# Reshaping a nanobody against a Patella globin

The starting design is a nanobody that meets a globin from Patella mainly along its helices, using all three CDR loops and part of the framework.

Target: MTTICNMGCGSSQNGTTGSETMLTKQDEELIRTSWAEFKNGDVVMDGLHMYYRFFETNPEAKEFFGFAKEGEVNAENNKFRAHVKNVFDIVGGAVDGMDNITEVKEICYDLGVRHKAYGVPSKYFKVVGNSLIYALDRKLHLDSNTKKAWVRLYSIIESEAKRGMAAA

Starting nanobody: QVQLQESGGGLVQPGGSLRLSCAASGSISKINEMGWYRQAPGKQREPVAISPSSGITNYAEPVKGRFTISRDNAQNKVYLQMNSLKPEDTAVYYCWLLDLGGRRQSWGQGTQVTVSS

Predicted structure:
């Protein structure tokens, strides 16, 4: 039954923390508030830390990123900065689209199809999400509820991207 | 809405080259992605090359090293230089745009590329 993953509310064995596929109104509010704060700074410079963390924990992943093969991964690398800008533009689009999650899911599904075509292993979607939340937390010192809200949002993105990868 | 017009397809011999062009017109947000998909007979449409308005271009594995995407952000145009063409590159090539501000995908009508001796 397709609803088992989202019906964990009635069963403790399916109710893993932050893995439910639904966002509450409180989740959306916490995400929007924290995202607004993050955007108040230098999104690109703060966002670089997502990838510093990502490559620190997964150095082998550099082979899938042209900017990491063609130069040092640091703030002086223009291609790296541009990549980070694009990633955080996508994150902002997802935040803005929480009211119409169906459209966000369609975009994430296609993102998965594209990454399969690029040859990127699906396991990196989880690691990238952990790194995104690390970068937000580093800047904003997120409380537990806000961090859980971001985990839930990213779980939706990850699930749809992996679904797109599997169908390709 | 956004309108996409492709050009540059045609018949070419194996090993040959073609350059596809696509012009986007209409209301397009500053934050977007443009690129190319293709659909061979009897197959599903697949991504070929994607260029964000900022960031790194991405290529499907079968075309890496042979195809080069480029874009003119000021004019909202995207180009696909296809070198070392093979019969398996035969497909209808579609220009594609994702408008992140509007969360909408747009597709061109497609241009046929045929690689055959």
């Amino acid at each position: 039954m397709t609803t088992i993953c989202n019906m964990g509310c009635g069963s403790s064995q399916n109710g893993t923390t932050g893995s439910e596929t639904m966002l509450t109104k409180q989740d959306e509010e916490l995400i929007r508030t924290s995202w607004a704060e993050f955007k108040n700074g230098d999104v690109v410079m703060d966002g670089l830390h997502m990838y510093y963390r990502f490559f620190e924990t997964n150095p082998e992943a550099k082979e899938f990123f042209g900017f990491a093969k063609e130069g040092e991964v640091n703030a002086e690398n223009n291609k790296f900065r541009a990549h980070v800008k694009n990633v955080f533009d996508i994150v902002g689009g997802a935040v803005d689209g929480m009211d119409n999650i169906t459209e966000v899911k369609e975009i994430c599904y296609d993102l998965g199809v594209r990454h399969k075509a690029y040859g990127v292993p699906s396991k990196y979607f989880k690691v990238v999400g952990n790194s995104l939340i690390y970068a937000l937390d580093r800047k904003l010192h997120l409380d537990s509820n806000t961090k859980k809200a971001w985990v839930r949002l990213y779980s939706i993105i990850e699930s749809e991207a992996k679904r797109g990868m599997a169908a390709a | 809405q956004v309108q996409l017009q492709e050009s540059g397809g045609g018949l070419v011999q194996p090993g040959g080259s073609l350059r596809l062009s696509c012009a986007a017109s209409g209301s397009i947000s500053k934050i977007n992605e443009m690129g190319w998909y293709r659909q061979a007979p009897g197959k599903q449409r697949e991504p070929v090359a994607i260029s964000p308005s900022s960031g790194i271009t991405n290529y499907a594995e079968p075309v890496k090293g042979r195809f080069t995407i480029s874009r003119d952000n000021a004019q909202n145009k995207v180009y696909l230089q296809m070198n070392s063409l093979k019969p398996e590159d035969t497909a209808v090539y579609y220009c594609w745009l994702l408008d992140l501000g509007g969360r909408r995908q747009s597709w061109g009508q497609g241009t046929q590329v045929t690689v055959s001796s």

Numbering is sequential along each chain, and residues are the nanobody's unless marked as the globin's. E33 forms a salt bridge with globin R114, which Y37, P47, I50 and W96 surround. N58 and E61 lie against globin Y118, and L98 and R103 against globin I107.

Every structure and outcome here is computed, with no experiment behind it. Each candidate is built on, and compared with, the best design so far: the template.

## Y59→D

Q: True or false: with Y59→D in CDR2, predicted binding falls below the template's.

A: True. Y59 only grazes globin A117 and Y118, yet aspartate leaves no reliable pose. The ring may support the nanobody's own structure.

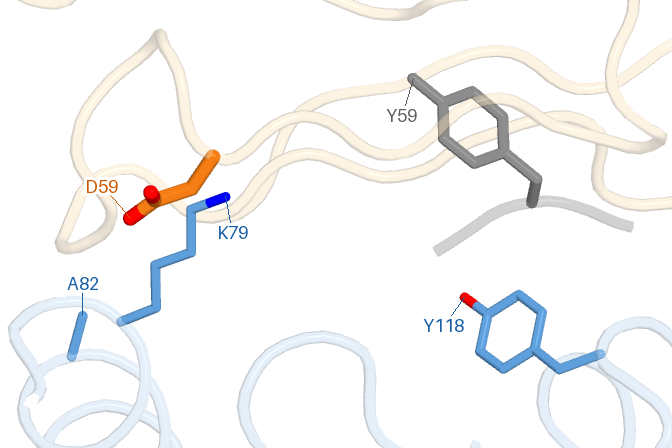
Y59→D overlaid on the template's pose near globin K79, A82 and Y118, with the old side chain gray, the new orange and the target blue. Only one of the repeated predictions is pictured each time, with dashes for its possible hydrogen bonds; the text counts only contacts that most of the models share.

## P52→S

Q: My budget covers only improvements. Does P52→S in CDR2 qualify?

A: It does; predicted binding rises. Either residue just brushes globin N86, but I56 shifts from globin F67 to H83. Removing proline may let the loop settle differently. This becomes the template.

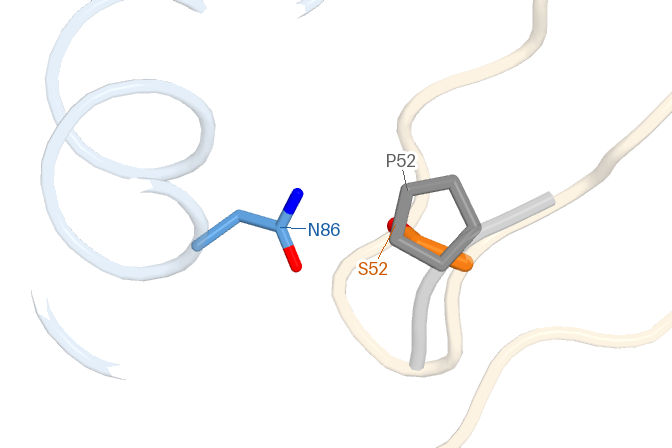
P52→S beside globin N86.

## Q105→E

Q: Would Q105→E in CDR3 be a step backward?

A: Yes, modelled binding worsens. Glutamine hydrogen-bonds to globin D110, whereas glutamate puts a negative charge beside that acid, probably repelling it.

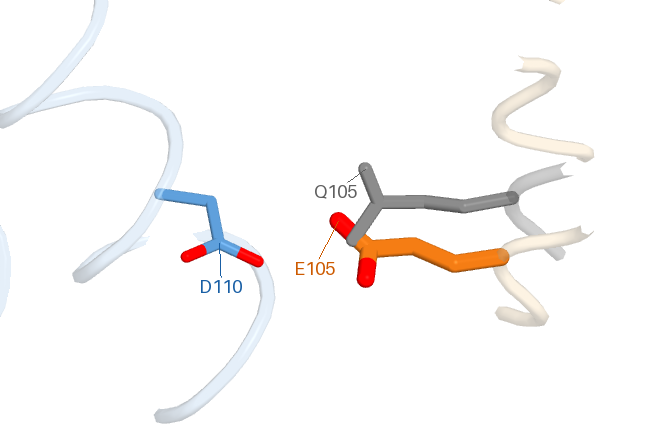
Q105→E beside globin D110.

## I31→V/I56→K/Y59→T

Q: How does I31→V/I56→K/Y59→T, spanning CDR1 and CDR2, alter the interaction?

A: The predicted interaction is greatly diminished. In the template, I31 rests on globin D89 and I56 on globin A82 and H83. The candidate has no dependable pose, and no single replacement can be blamed.

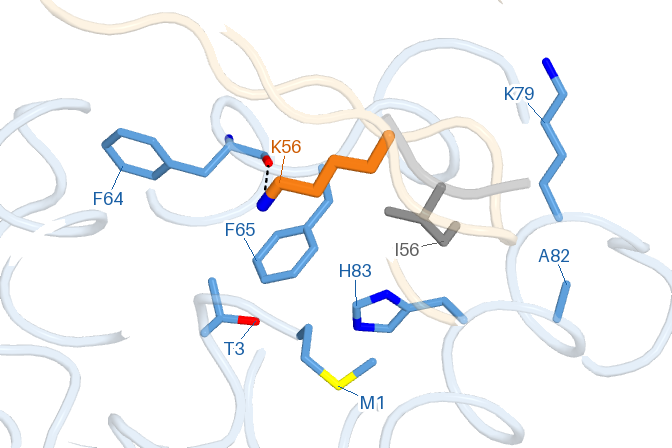
I56→K near globin K79, A82 and H83.

## S52→L/N58→E/Q105→L

Q: True or false: S52→L/N58→E/Q105→L weakens predicted binding.

A: True, severely, and no convincing pose emerges. Leucine cannot reproduce Q105's hydrogen bond to globin D110, and N58's hydrogen bonding to globin T2 may also suffer, but the effects are inseparable.

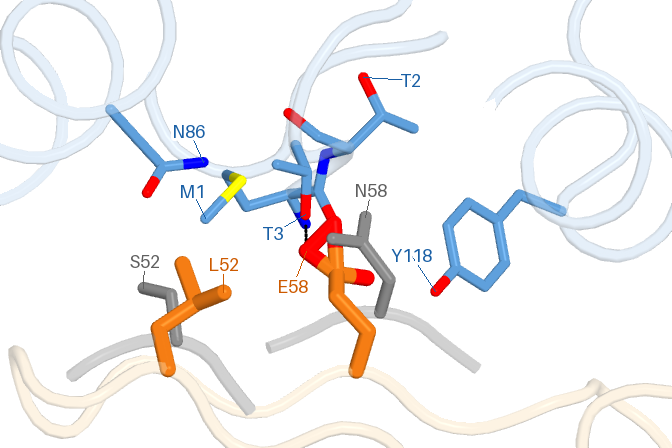
N58→E and S52→L near globin T2, N86 and Y118.

## I56→S

Q: Does I56→S in CDR2 earn a place in an improvements-only budget?

A: No; predicted binding is about flat. Serine trades globin A82 and H83 for M1. K30 gains a salt bridge with globin D89, while I31 leaves that residue and R103 leaves globin I107. Gains and losses seem to cancel, and the template keeps I56.

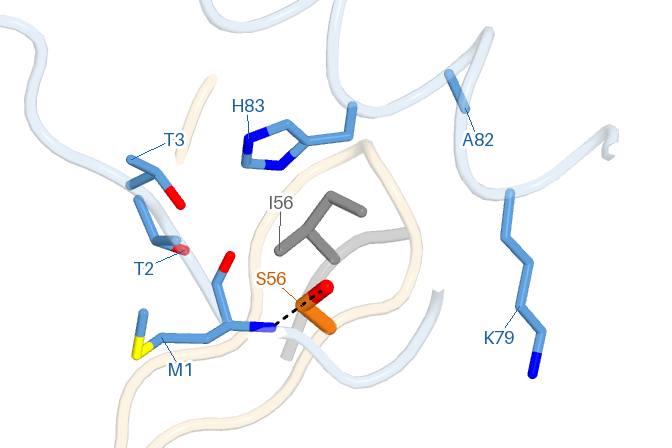
I56→S near globin M1, A82 and H83.

## E33→D

Q: Is E33→D in CDR1 a setback?

A: Yes, a large one in the model, with no reliable pose. Aspartate keeps the charge but is one carbon shorter, suggesting that the salt bridge to globin R114 needs glutamate's reach.

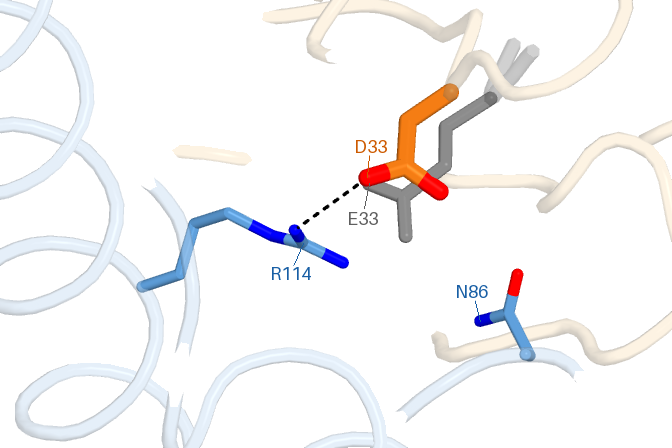
E33→D near globin N86 and R114.

## I56→W

Q: State what I56→W does to the interaction.

A: It sharply reduces predicted binding. Isoleucine fits against globin A82 and H83, but tryptophan yields no trustworthy pose. Its double ring is probably too bulky here.

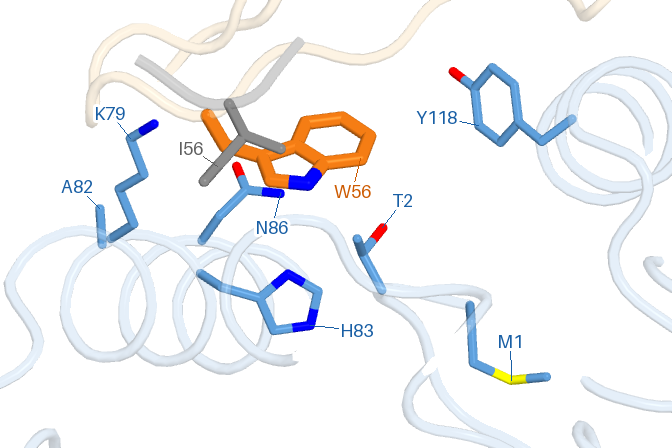
I56→W near globin K79, A82 and H83.

## Q105→R

Q: True or false: with Q105→R, the nanobody is expected to bind less well.

A: False; predicted binding is about equal. Arginine exchanges the hydrogen bond to globin D110 for salt bridges with globin E106 and D110. Exposed charge pairs may barely repay the cost of shedding water. Q105 stays.

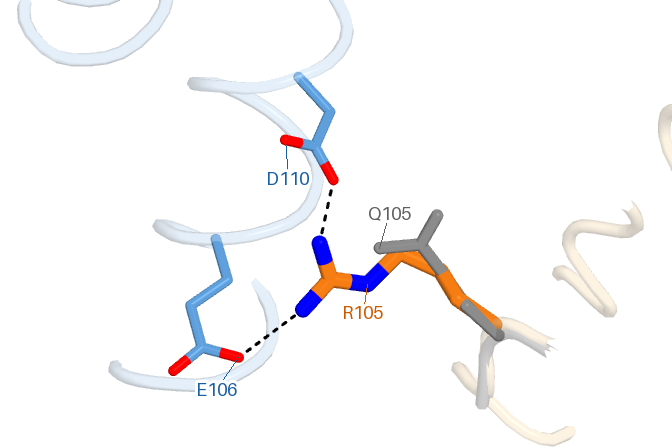
Q105→R beside globin E106 and D110.

## N58→Q

Q: If I fund only gains, does N58→Q in CDR2 qualify?

A: It doesn't; computed binding drops. Glutamine still lies against globin Y118 but loses asparagine's hydrogen bonding to globin T2, and R103 slips off globin I107. The longer side chain likely misplaces the amide.

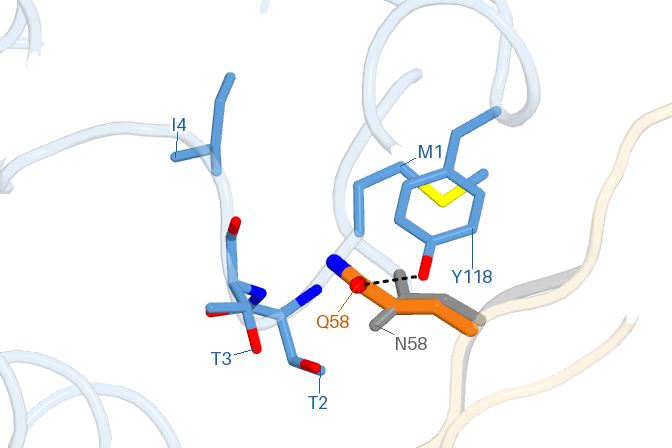
N58→Q near globin T2 and Y118.

## S52→T/T57→E/N58→S

Q: Would S52→T/T57→E/N58→S, all in CDR2, be a step backward?

A: Yes, predicted binding declines. T52 sits more closely against globin N86, and position 57 makes no lasting contact either way. S58 keeps globin Y118 but loses T2, as glutamine did, a plausible though unisolated cause.

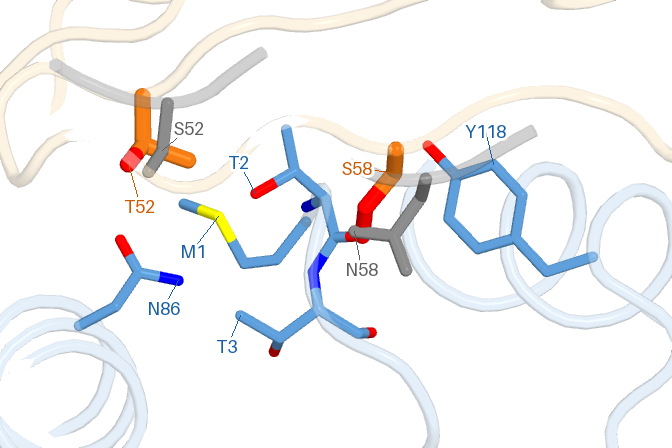
N58→S and S52→T near globin T2, N86 and Y118.

## I31→Y/E33→Q/I56→H

Q: How does I31→Y/E33→Q/I56→H change the interaction?

A: The modelled interaction is much weaker, with no credible pose. Neutral glutamine cannot form a salt bridge with globin R114, and rings replace the isoleucines that touched globin D89, A82 and H83. Any of these could contribute.

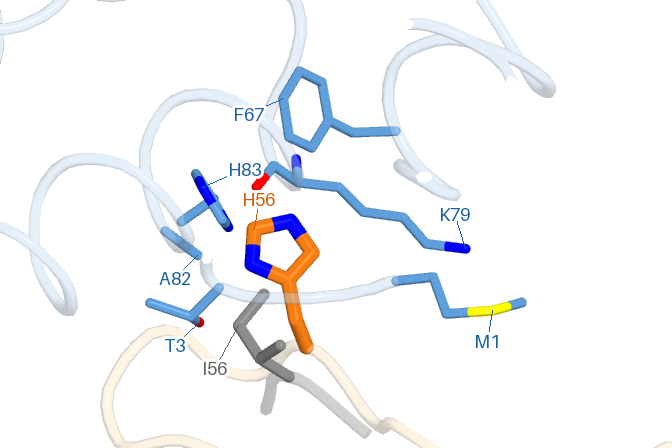
I56→H overlaid on the template's pose near globin A82 and H83.

## R104→K

Q: True or false: R104→K in CDR3 lowers predicted binding.

A: False; it improves, making this the template. Neither residue touches the globin steadily, and the hydrogen bond to globin D110 passes from Q105 to Y37. These contacts do not explain the gain.

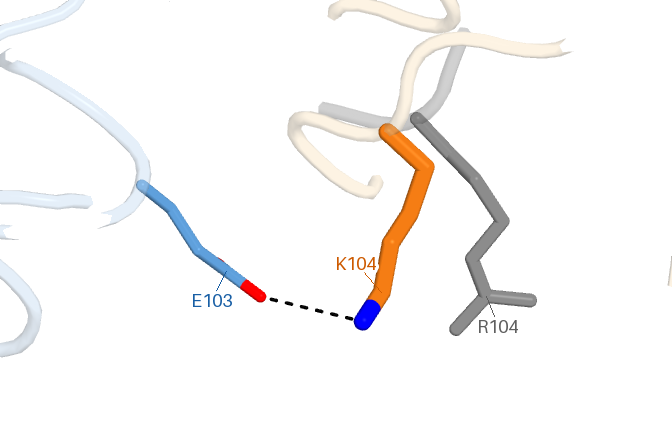
R104→K near globin E103.

## I56→S

Q: On the template carrying K104, does I56→S deserve funding as an improvement?

A: It does; predicted binding rises greatly. This time serine stays on globin A82 and H83. S52 settles against globin N86 and S54 hydrogen-bonds to the backbone of globin A82, though Y37 loses its bond to globin D110.

A smaller residue apparently lets CDR2 nestle closer. Its earlier neutral result suggests that the benefit depends on context. S56 is carried forward.

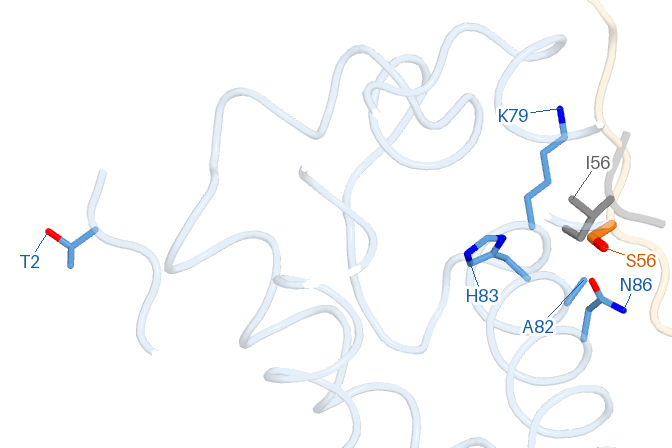
I56→S near globin A82, H83 and N86.

## S56→D/K104→R/Q105→R

Q: Does S56→D/K104→R/Q105→R set the design back?

A: Yes, predicted binding falls steeply. R105 pairs with globin E106 in place of D110, and R104 makes no lasting contact. D56 only skims globin H83, while S52 loses its packing and S54 its backbone hydrogen bond. This candidate alone cannot apportion the damage.

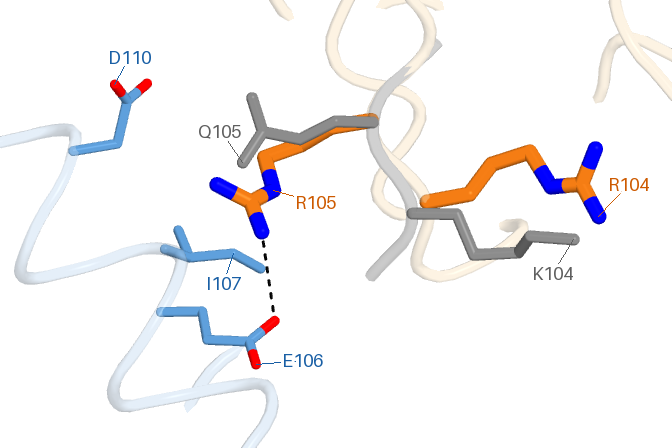
Q105→R and K104→R near globin E106, I107 and D110.

## Y59→F/G101→R/R103→K

Q: Describe the effect of Y59→F/G101→R/R103→K, in CDR2 and CDR3.

A: The predicted interaction is enhanced, and all three enter the template. F59 keeps the ring and its light touch on globin A117 and Y118. Position 101 still has no steady partner. K103 lies on globin G97 and I107 as arginine did, but loses the salt bridge to globin E103. The contacts leave the gain unexplained, and no replacement earns individual credit.

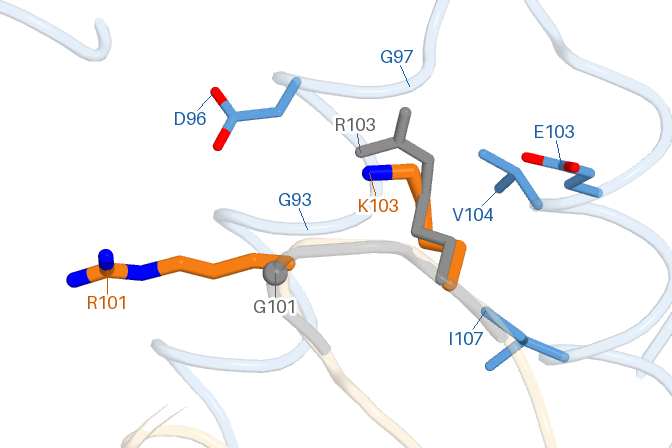
R103→K and G101→R near globin G97, E103 and I107.

## S56→D

Q: True or false: with S56→D alone, predicted binding falls short of the template's.

A: True, by a wide margin. Aspartate hydrogen-bonds to globin H83, but S52 leaves globin N86, S54 loses its bond to globin A82, and I31 leaves globin D89. K30 pairs with that acid but also approaches the like-charged globin K85. The carboxylate seems to unseat CDR2, outweighing its new bond.

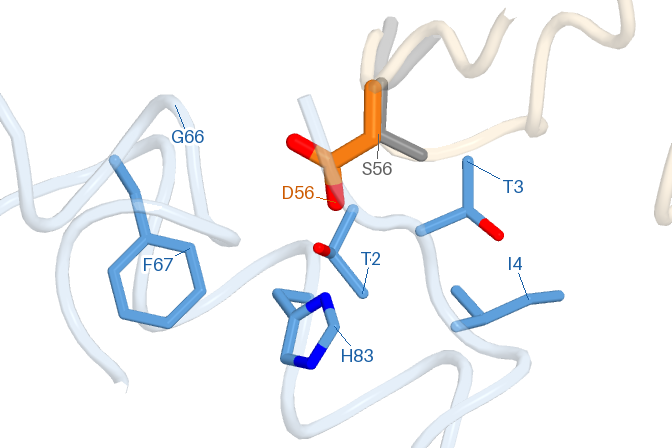
S56→D near globin F67 and H83, with the old nanobody overlaid on the new pose.

## What this globin wants

The best design carries P52→S/I56→S/Y59→F/G101→R/R103→K/R104→K. It has a confidently modelled interface and is predicted to bind far better than the start.

Final nanobody: QVQLQESGGGLVQPGGSLRLSCAASGSISKINEMGWYRQAPGKQREPVAISSSSGSTNFAEPVKGRFTISRDNAQNKVYLQMNSLKPEDTAVYYCWLLDLRGKKQSWGQGTQVTVSS

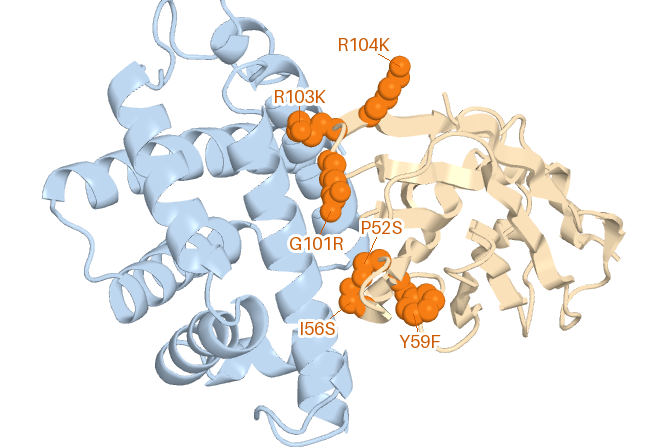
The final complex, with the globin pale blue, the nanobody pale orange and the side chains that differ from the start as orange spheres.

The predictions favor glutamate at 33, reaching globin R114 amid Y37, P47 and I50. In CDR2 they favor small, neutral serines at 52 and 56, with S54 bonding to the backbone of globin A82. Asparagine suits 58, against globin Y118, and an aromatic ring appears to suit 59.

The final model also anchors E61 and K64 to the backbone of globin A117 and Y118, respectively. Aliphatic carbon from L98, L100 and K103 covers globin I90 and I107. Lysine is preferred at 104 for unclear reasons, while 105 accepts glutamine or arginine.

The predictions argue against shortening E33, lengthening N58, placing great bulk at 56, or putting an acid at 56, 59 or 105. An added salt bridge or hydrogen bond is no assurance of better predicted binding; how the whole loop sits appears to matter more.